# Nanobody substitutions against a DUF1428 domain-containing protein

The target was a DUF1428 domain-containing protein from Bacillaceae.

Target sequence: MYTTIYIYRVKRENVESFLDINEKASEIYLANGALEDNTYLADDISGDHGCSGLVDLIDIKDNEVVLFGQTVFRNKSHCEAVMKLVNDDEEINKLFNDMTEIIDLSKVVTASFIKAVN

Starting nanobody, numbered sequentially along the chain: EVQLVESGGGLVQPGGSLRLSCAASGFSISGFVMGWFRQAPGQEREFVAAINGGGSRADYSDSAEGRFTISRDNAKNTVYLQMNSLKPEDTGVYFCARIGPERFTLNPVVWGQGTQVTVSS

In silico complex, binder last:
């Protein structure tokens, strides 16, 4: 199991547009073989009981909403195969350009994880 | 064959200016997000600037903001980086890239060969 995660900071006035564009993109990832593609609104990211919160690790402005995205694949090779198909898809490239009007690509937090087995 | 070819690098004194060009062939840049990255010796490539397909939005790294300007000419199939107020820290190889749509991130999927920029007295 291989997963990629994304943390987005979106101005409040743009959240509805973000969710609409993201939902359409999600359908394309799933149609091209991603096992799951989910997006979540932040609920509590302030940390508690001595733990750091996400608010302590990234700069979040008062007018921003935080969203967490996750896409799941069987393994890294499967992820690469899906991304190769999606990379040339006309509709997702159009959605990508629309998204650039509402988010700063350089400020998206990304990471990849392999399912731990022991 | 899809290619990106950078030009316009060189040696310049601190405070100087350079204009980099990135000529694309084998595809039209129209409709694609394009970007510039740079690499100092012994370091990983770092983001400098990106511009969306229509040219209506550009984003910059903290170090580039206010000094560099990315632009595009879709008719000439070319992306530019105007670099002003250059500092020795700007020294490195500058790469043009086509940025793929992966989950709305900076995901370069096509790279140029790079052009050297050296800022030195």
């Amino acid at each position: 199991m291989y997963t990629t995660i994304y943390i987005y900071r979106v101005k409040r006035e743009n959240v509805e547009s973000f969710l609409d564009i993201n939902e359409k993109a999600s359908e394309i990832y799933l149609a091209n073989g991603a096992l799951e593609d989910n997006t979540y609104l932040a609920d509590d990211i302030s940390g508690d009981h001595g733990c750091s919160g996400l608010v302590d690790l990234i700069d979040i402005k008062d007018n921003e909403v935080v969203l967490f995205g996750q896409t799941v694949f069987r393994n890294k090779s499967h992820c690469e195969a899906v991304m190769k198909l999606v990379n040339d898809d006309e509709e997702i490239n159009k959605l990508f350009n629309d998204m650039t009007e509402i988010i700063d690509l350089s400020k998206v937090v990304t990471a990849s994880f392999i399912k731990a087995v022991n | 064959e899809v290619q990106l070819v950078e030009s316009g690098g060189g040696l310049v004194q601190p405070g100087g200016s350079l204009r980099l060009s990135c000529a694309a062939s084998g595809f039209s840049i129209s409709g694609f997000v394009m970007g510039w990255f740079r690499q100092a010796p012994g370091q990983e490539r770092e983001f400098v600037a990106a511009i969306n397909g229509g040219g209506s939005r550009a984003d910059y790294s903290d170090s580039a903001e206010g000094r560099f300007t990315i632009s595009r000419d879709n008719a000439k199939n070319t992306v530019y980086l105007q670099m002003n107020s250059l500092k020795p820290e700007d020294t490195g190889v500058y790469f043009c890239a086509r940025i793929g749509p992966e989950r709305f991130t900076l995901n370069p999927v096509v790279w140029g060969q790079g052009t050297q920029v050296t800022v030195s007295s």

All structures and binding outcomes here were computed predictions, not laboratory measurements.

## Phenylalanine 32 to tyrosine

In the starting design, the first template, CDR1 residue Phe32 rested against target Asn93. With tyrosine there, predicted binding showed no real change, and the template was retained. Tyr32 kept the same contact, suggesting that its hydroxyl added little. Elsewhere, binder Glu102 lost a hydrogen bond to target Tyr6.

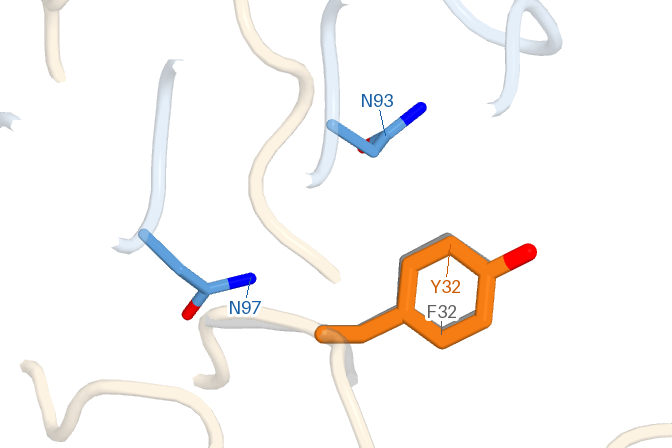
Phenylalanine 32 (gray) to tyrosine (orange), with target Asn93 and Asn97 in blue. In every panel, a dashed line is a polar contact in that particular model; a bond that most other predictions lack is treated as absent in the text.

## Glycine 31 to lysine

The backbone of CDR1 residue Gly31 hydrogen-bonded to target Asn97. Lysine was expected to strengthen the complex, and this variant became the template. Lys31 kept the backbone bond, while binder Glu102 lost its bond to target Tyr6, so the contacts did not explain the gain.

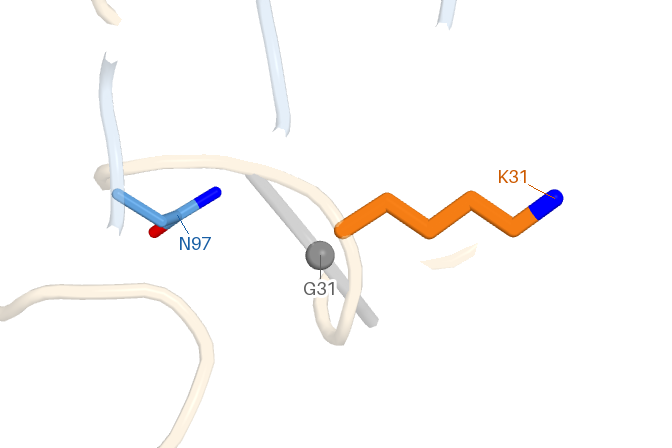
Glycine 31 to lysine, beside target Asn97.

## Glycine 100 to phenylalanine

Gly100 in CDR3 only grazed target Asn87 and Phe96. Given phenylalanine there, the nanobody was predicted to bind far worse, and glycine stayed. Phe100 lay against target Asn87, and binder Arg57 and Phe104 gained packing with target Thr100 and Tyr8, respectively. The loop may have needed glycine's small size or backbone freedom more than these contacts.

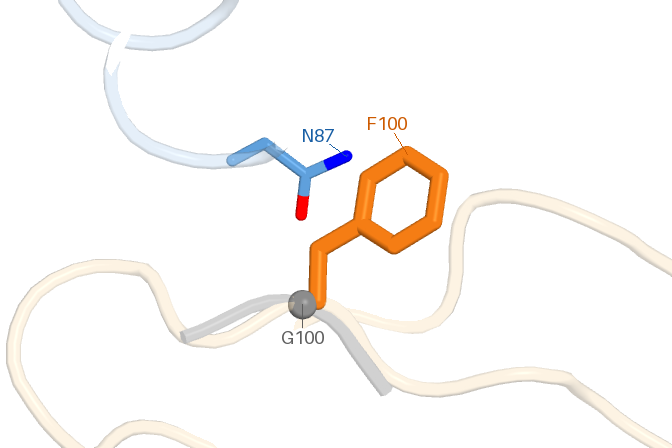
Glycine 100 to phenylalanine, with target Asn87.

## Asparagine 52 to serine

Asn52 in CDR2 hydrogen-bonded to target Thr100 and Glu101 and leaned on the threonine. Serine was a predicted regression from the template and was dropped. Ser52 merely brushed target Asn97, Thr100 and Glu101, probably because it was too short to make the same bonds.

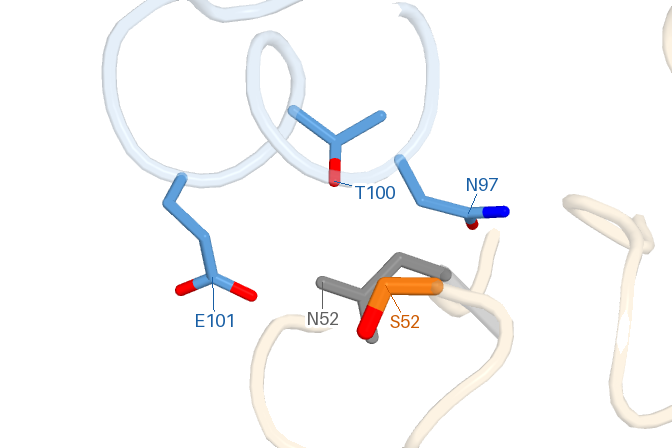
Asparagine 52 to serine, near target Asn97, Thr100 and Glu101.

## Phenylalanine 104 to proline

The ring of CDR3 residue Phe104 sat among target helix residues Ile21, Asn22, Ala25, Phe96 and Met99. Proline was expected to weaken the complex greatly and was not kept. Pro104 touched target Tyr8, Met99 and Ile103, and binder Arg103 lost its backbone hydrogen bond to target Tyr8. Proline probably left a largely hydrophobic pocket underfilled and constrained the neighboring backbone.

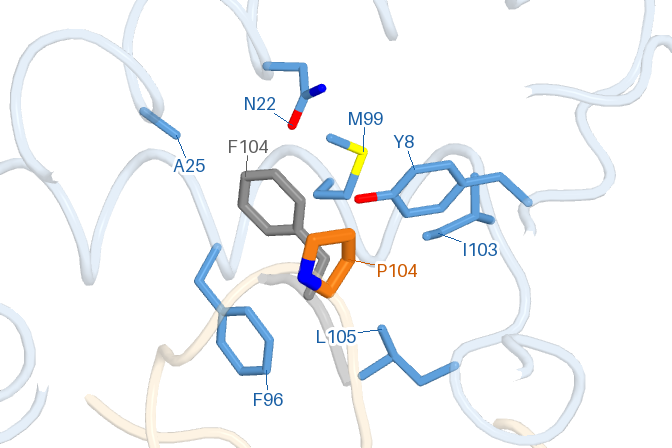
Phenylalanine 104 to proline, among target residues including Tyr8, Phe96 and Met99.

## Phenylalanine 32 to threonine

Binder Phe32 still lay against target Asn93. With threonine in its place, the nanobody was predicted to bind worse, so the template stood. Thr32 lost that contact and only skimmed target Asn97. Since tyrosine had been tolerated, an aromatic ring seemed to supply the necessary reach.

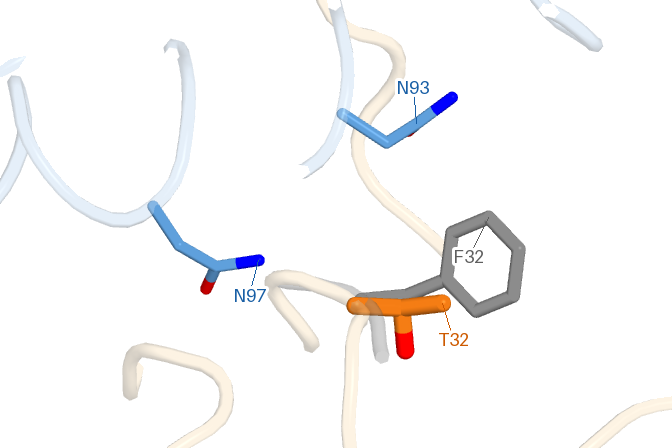
Phenylalanine 32 to threonine, with target Asn93 and Asn97.

## Isoleucine 99 to valine

Ile99 in CDR3 contacted target Phe96. Valine brought essentially no change in modelled binding and was not carried forward. Val99 still reached the same ring, so isoleucine's extra carbon appeared dispensable.

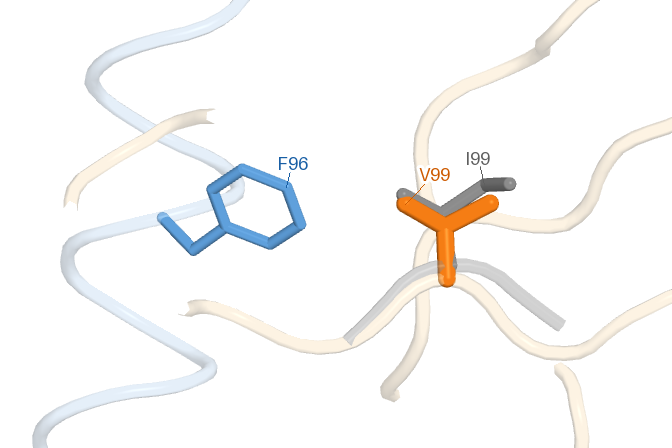
Isoleucine 99 to valine, beside target Phe96.

## Valine 33 to isoleucine

Val33 in CDR1 also rested on target Phe96. Isoleucine was expected to weaken the complex, and valine stayed. Ile33 touched target Thr100 as well as Phe96, and binder Asp62 gained a salt bridge to target Lys107. The added contacts did not explain the loss, though the larger side chain may have crowded the target helix.

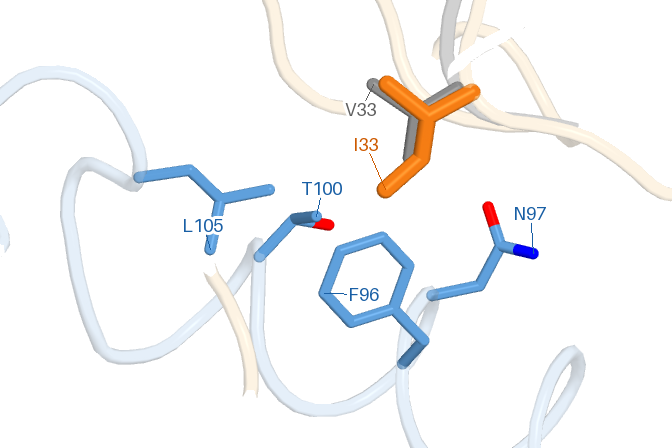
Valine 33 to isoleucine, with target Phe96, Asn97, Thr100 and Leu105.

## Arginine 98 to asparagine

Arg98 in CDR3 had formed a salt bridge with target Asp88 in the starting design, but in this template it only grazed target Asn87. Given asparagine, the nanobody was predicted to bind worse, and the variant was set aside. Asn98 made no consistent target contact, and binder Pro101 lost its backbone hydrogen bond to target Tyr29. Removing a positive charge near the aspartate may have contributed.

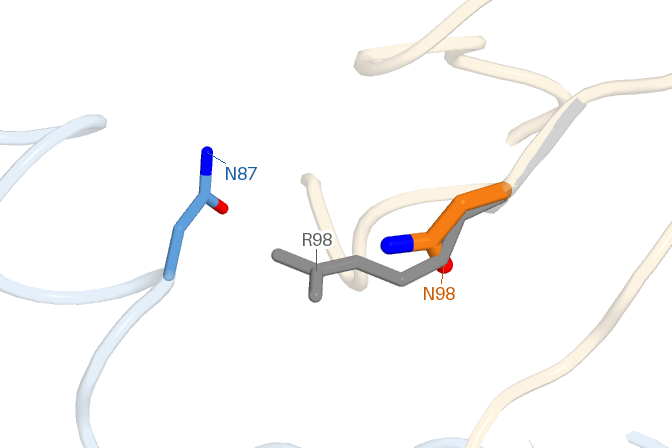
Arginine 98 to asparagine, with target Asn87.

## Glutamate 102 to glutamine

Glu102 in CDR3 lay against target Met83. Glutamine was a predicted improvement and joined Lys31 in the template. Gln102 kept that contact and hydrogen-bonded to target Tyr6, while binder Val109 gained contact with target Asn87. A neutral amide probably suited the methionine's surroundings better than a carboxylate, which is costly to remove from water.

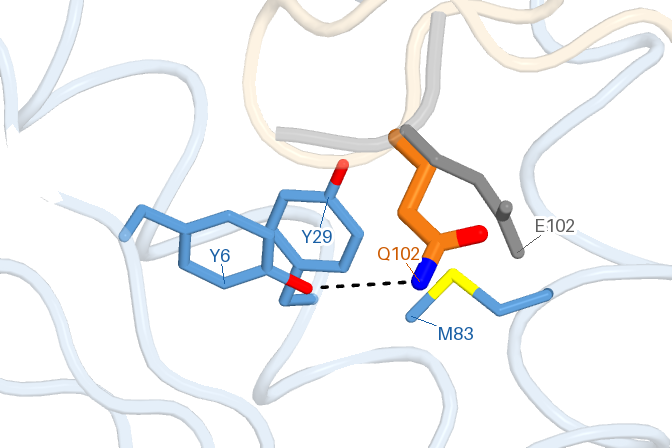
Glutamate 102 to glutamine, with target Tyr6, Tyr29 and Met83.

## Leucine 106 to proline

Leu106 in CDR3 packed against target loop residues Leu105 and Ser106. Proline was expected to weaken the complex severely and was discarded. Pro106 retained only the leucine contact, and binder Thr105 lost touch with target Thr110. Proline's shorter reach and restricted backbone may both have disturbed this stretch.

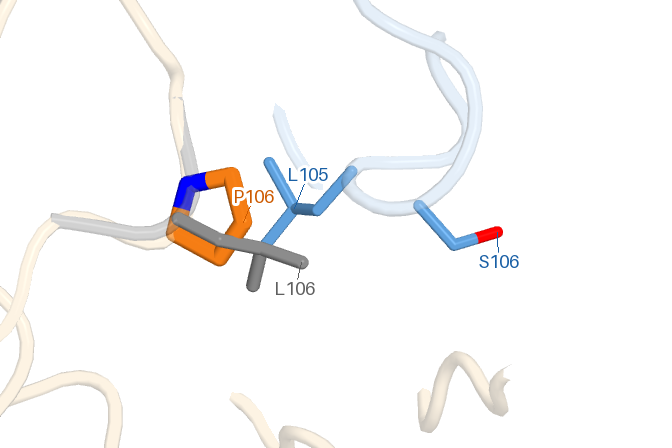
Leucine 106 to proline, beside target Leu105 and Ser106.

## Threonine 105 to serine

Thr105 in CDR3 touched target Tyr6, Val108 and Thr110. Given serine, the nanobody was predicted to bind better, and this variant became the template. Ser105 kept only the Tyr6 contact, while binder Phe104 reached target Leu95. Binder Pro101 lost its backbone bond to target Tyr29, and binder Leu106 its contact with target Ser106. The smaller residue may have let the loop settle better, although the mostly reduced contacts left the reason uncertain.

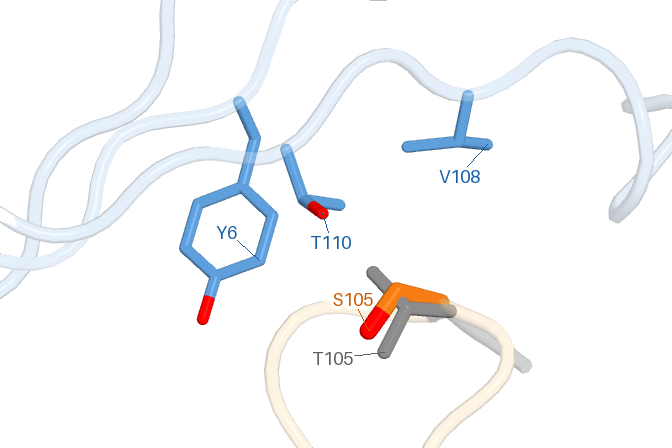
Threonine 105 to serine, with target Tyr6, Val108 and Thr110.

## Arginine 57 to histidine

Arg57 in CDR2 hydrogen-bonded to the backbone of target Thr100 and Glu101. Histidine gave about the same computed binding, so arginine stayed. His57 kept the bond to Thr100 and packed against both residues. That packing, with a restored contact to target Ser106, may have offset small losses at binder Asp59 and Phe104.

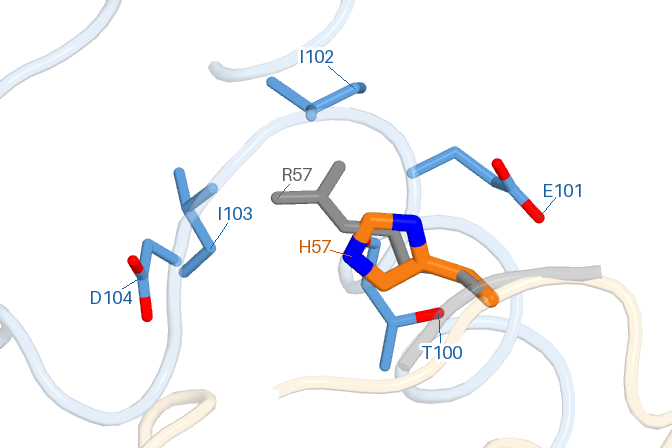
Arginine 57 to histidine, along target Thr100 through Asp104.

## Glycine 53 to serine

Gly53 in CDR2 hydrogen-bonded through its backbone to target Asn97. Serine was expected to leave the complex about as stable and was not adopted. Ser53 kept that bond and added one from its side chain, but binder Lys31 lost its own bond to the same asparagine. The two effects plausibly canceled.

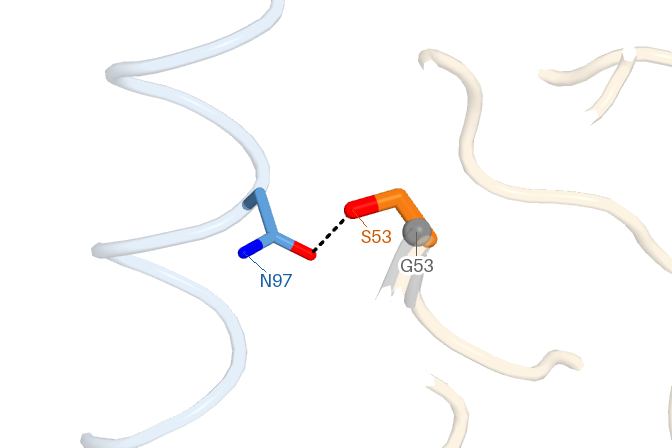
Glycine 53 to serine, beside target Asn97.

## Proline 101 to threonine

Pro101 in CDR3 nestled among target Val86, Asn87, Ile92, Asn93 and Phe96. With threonine, the nanobody was predicted to bind worse, and proline remained. Thr101 gained hydrogen bonds to target Tyr29 and Asn87 but lost the Val86 contact, while binder Phe104 and Val109 parted from target Leu95 and Asn87, respectively. Polar bonds apparently could not replace the fit of proline's compact ring.

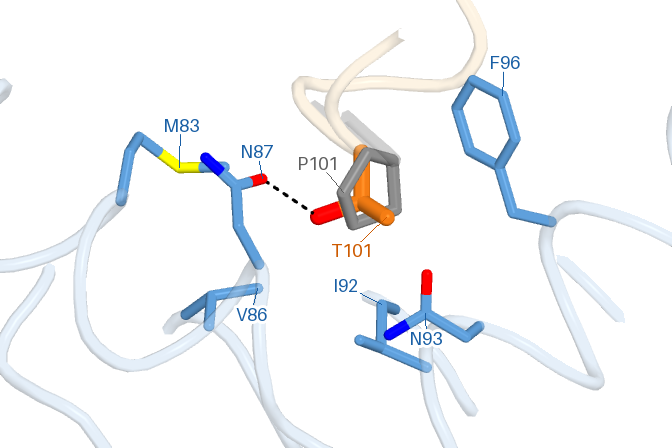
Proline 101 to threonine, among target residues including Val86, Asn87, Ile92 and Phe96.

## Arginine 103 to lysine

Arg103 in CDR3 formed a salt bridge with target Asp37 and side-chain hydrogen bonds to target Tyr8, Asn22, Thr39 and the Asn38 backbone. It also lay against target Tyr6, Tyr29 and Gly69. Lysine was a predicted step back from the template and was not kept. Lys103 preserved the salt bridge, the Asn22 bond and the tyrosine packing, but lost the other side-chain bonds and the Gly69 contact. Charge alone seemed insufficient, as arginine's branched guanidinium group can reach more partners.

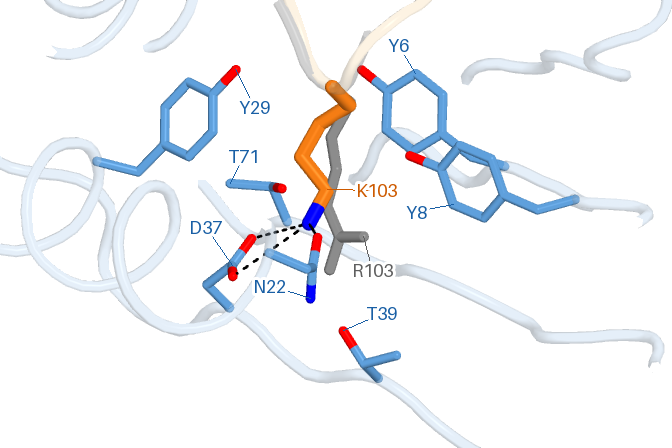
Arginine 103 to lysine, with target residues including Tyr8, Asn22, Asp37 and Thr39.

## Proline 101 to tryptophan

Binder Pro101 still contacted target Val86, Asn87, Ile92, Asn93 and Phe96. Tryptophan was expected to weaken the complex sharply, and the template stood. Trp101 extended to target Ala25 and Tyr29, and nearby binder residues gained packing. However, binder Arg98 lost its salt bridge to target Asp88, and binder Arg103 its bond to target Asn22. The bulky ring probably displaced the loop from a site better fitted by proline.

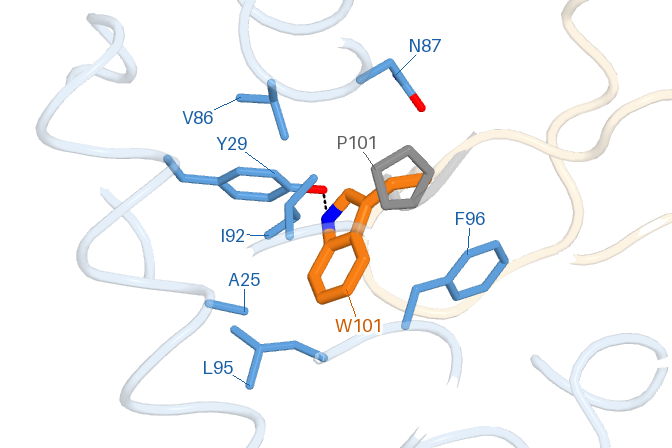
Proline 101 to tryptophan, among target residues including Ala25, Tyr29, Val86 and Phe96.

## Leucine 106 to proline alongside Ser105

In the template carrying Ser105, binder Leu106 touched only target Leu105. Given proline, the nanobody was again predicted to bind far worse, and leucine stayed. Pro106 kept that contact and binder Ser105 reached target Val108, but binder Pro101 came away from target Val86, Asn87 and Asn93. This pointed to a distorted loop more than to a missing local contact.

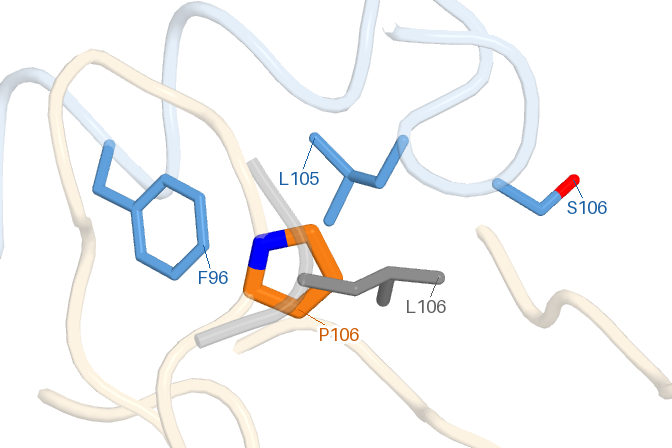
Leucine 106 to proline, with target Phe96, Leu105 and Ser106.

## Valine 33 to leucine

Binder Val33 still rested on target Phe96. Leucine was a large regression in predicted binding and was dropped. Leu33 additionally reached target Thr100 and Leu105. Amid gains elsewhere, binder Asp59 lost its bond to the backbone of target Leu105, and binder Phe104 its contact with target Leu95. As with isoleucine, extra bulk probably upset a close fit.

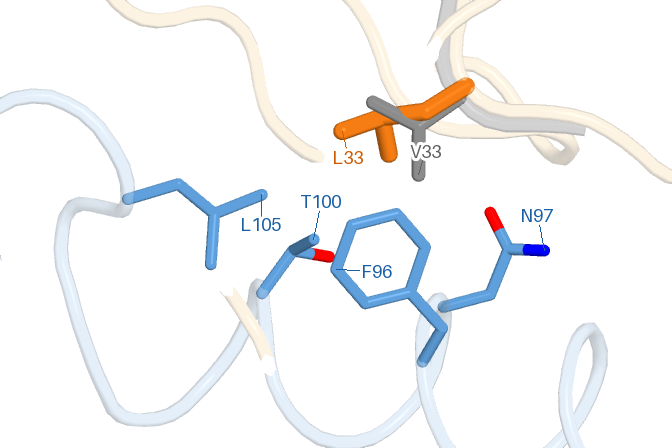
Valine 33 to leucine, with target Phe96, Asn97, Thr100 and Leu105.

## The final design

The best design combined glycine 31 to lysine, glutamate 102 to glutamine and threonine 105 to serine.

Final sequence: EVQLVESGGGLVQPGGSLRLSCAASGFSISKFVMGWFRQAPGQEREFVAAINGGGSRADYSDSAEGRFTISRDNAKNTVYLQMNSLKPEDTGVYFCARIGPQRFSLNPVVWGQGTQVTVSS

It was predicted to bind far better than the starting nanobody, with a confidently modelled interface. Here binder Lys31 formed a salt bridge with target Glu90, a possible reason for its benefit that had not appeared when it was introduced.

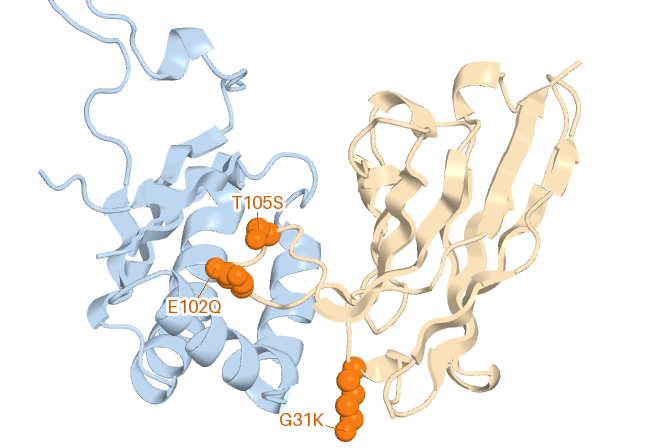
The final complex, with the target pale blue, the binder pale orange and the substituted side chains as orange spheres.

## What the target wants from a binder

The predictions placed most of the interface on CDR3. They favored compact Pro101 against the target's helices, Arg103 in the polar network around target Asp37, and a large hydrophobic residue, Phe104, near target Phe96 and Met99. Within this loop, neutral glutamine was preferred to glutamate at 102 and serine to threonine at 105, while Arg98, Gly100 and Leu106 were best retained.

In CDR1 and CDR2, the predictions favored Lys31, an aromatic ring at 32, small hydrophobic Val33, and Asn52 for its bonds to target Thr100 and Glu101. The binder tolerated Tyr32, Ser53, His57 and Val99 without gain.

The largest predicted losses came from added bulk (leucine at binder position 33, phenylalanine at 100, tryptophan at 101) and from proline at 104 or 106. Shorter polar residues at 32, 52 and 98 were also disfavored. Several variants gained contacts yet were predicted to bind worse, so preserving the fit of the loops appeared to matter more than touching more of the target.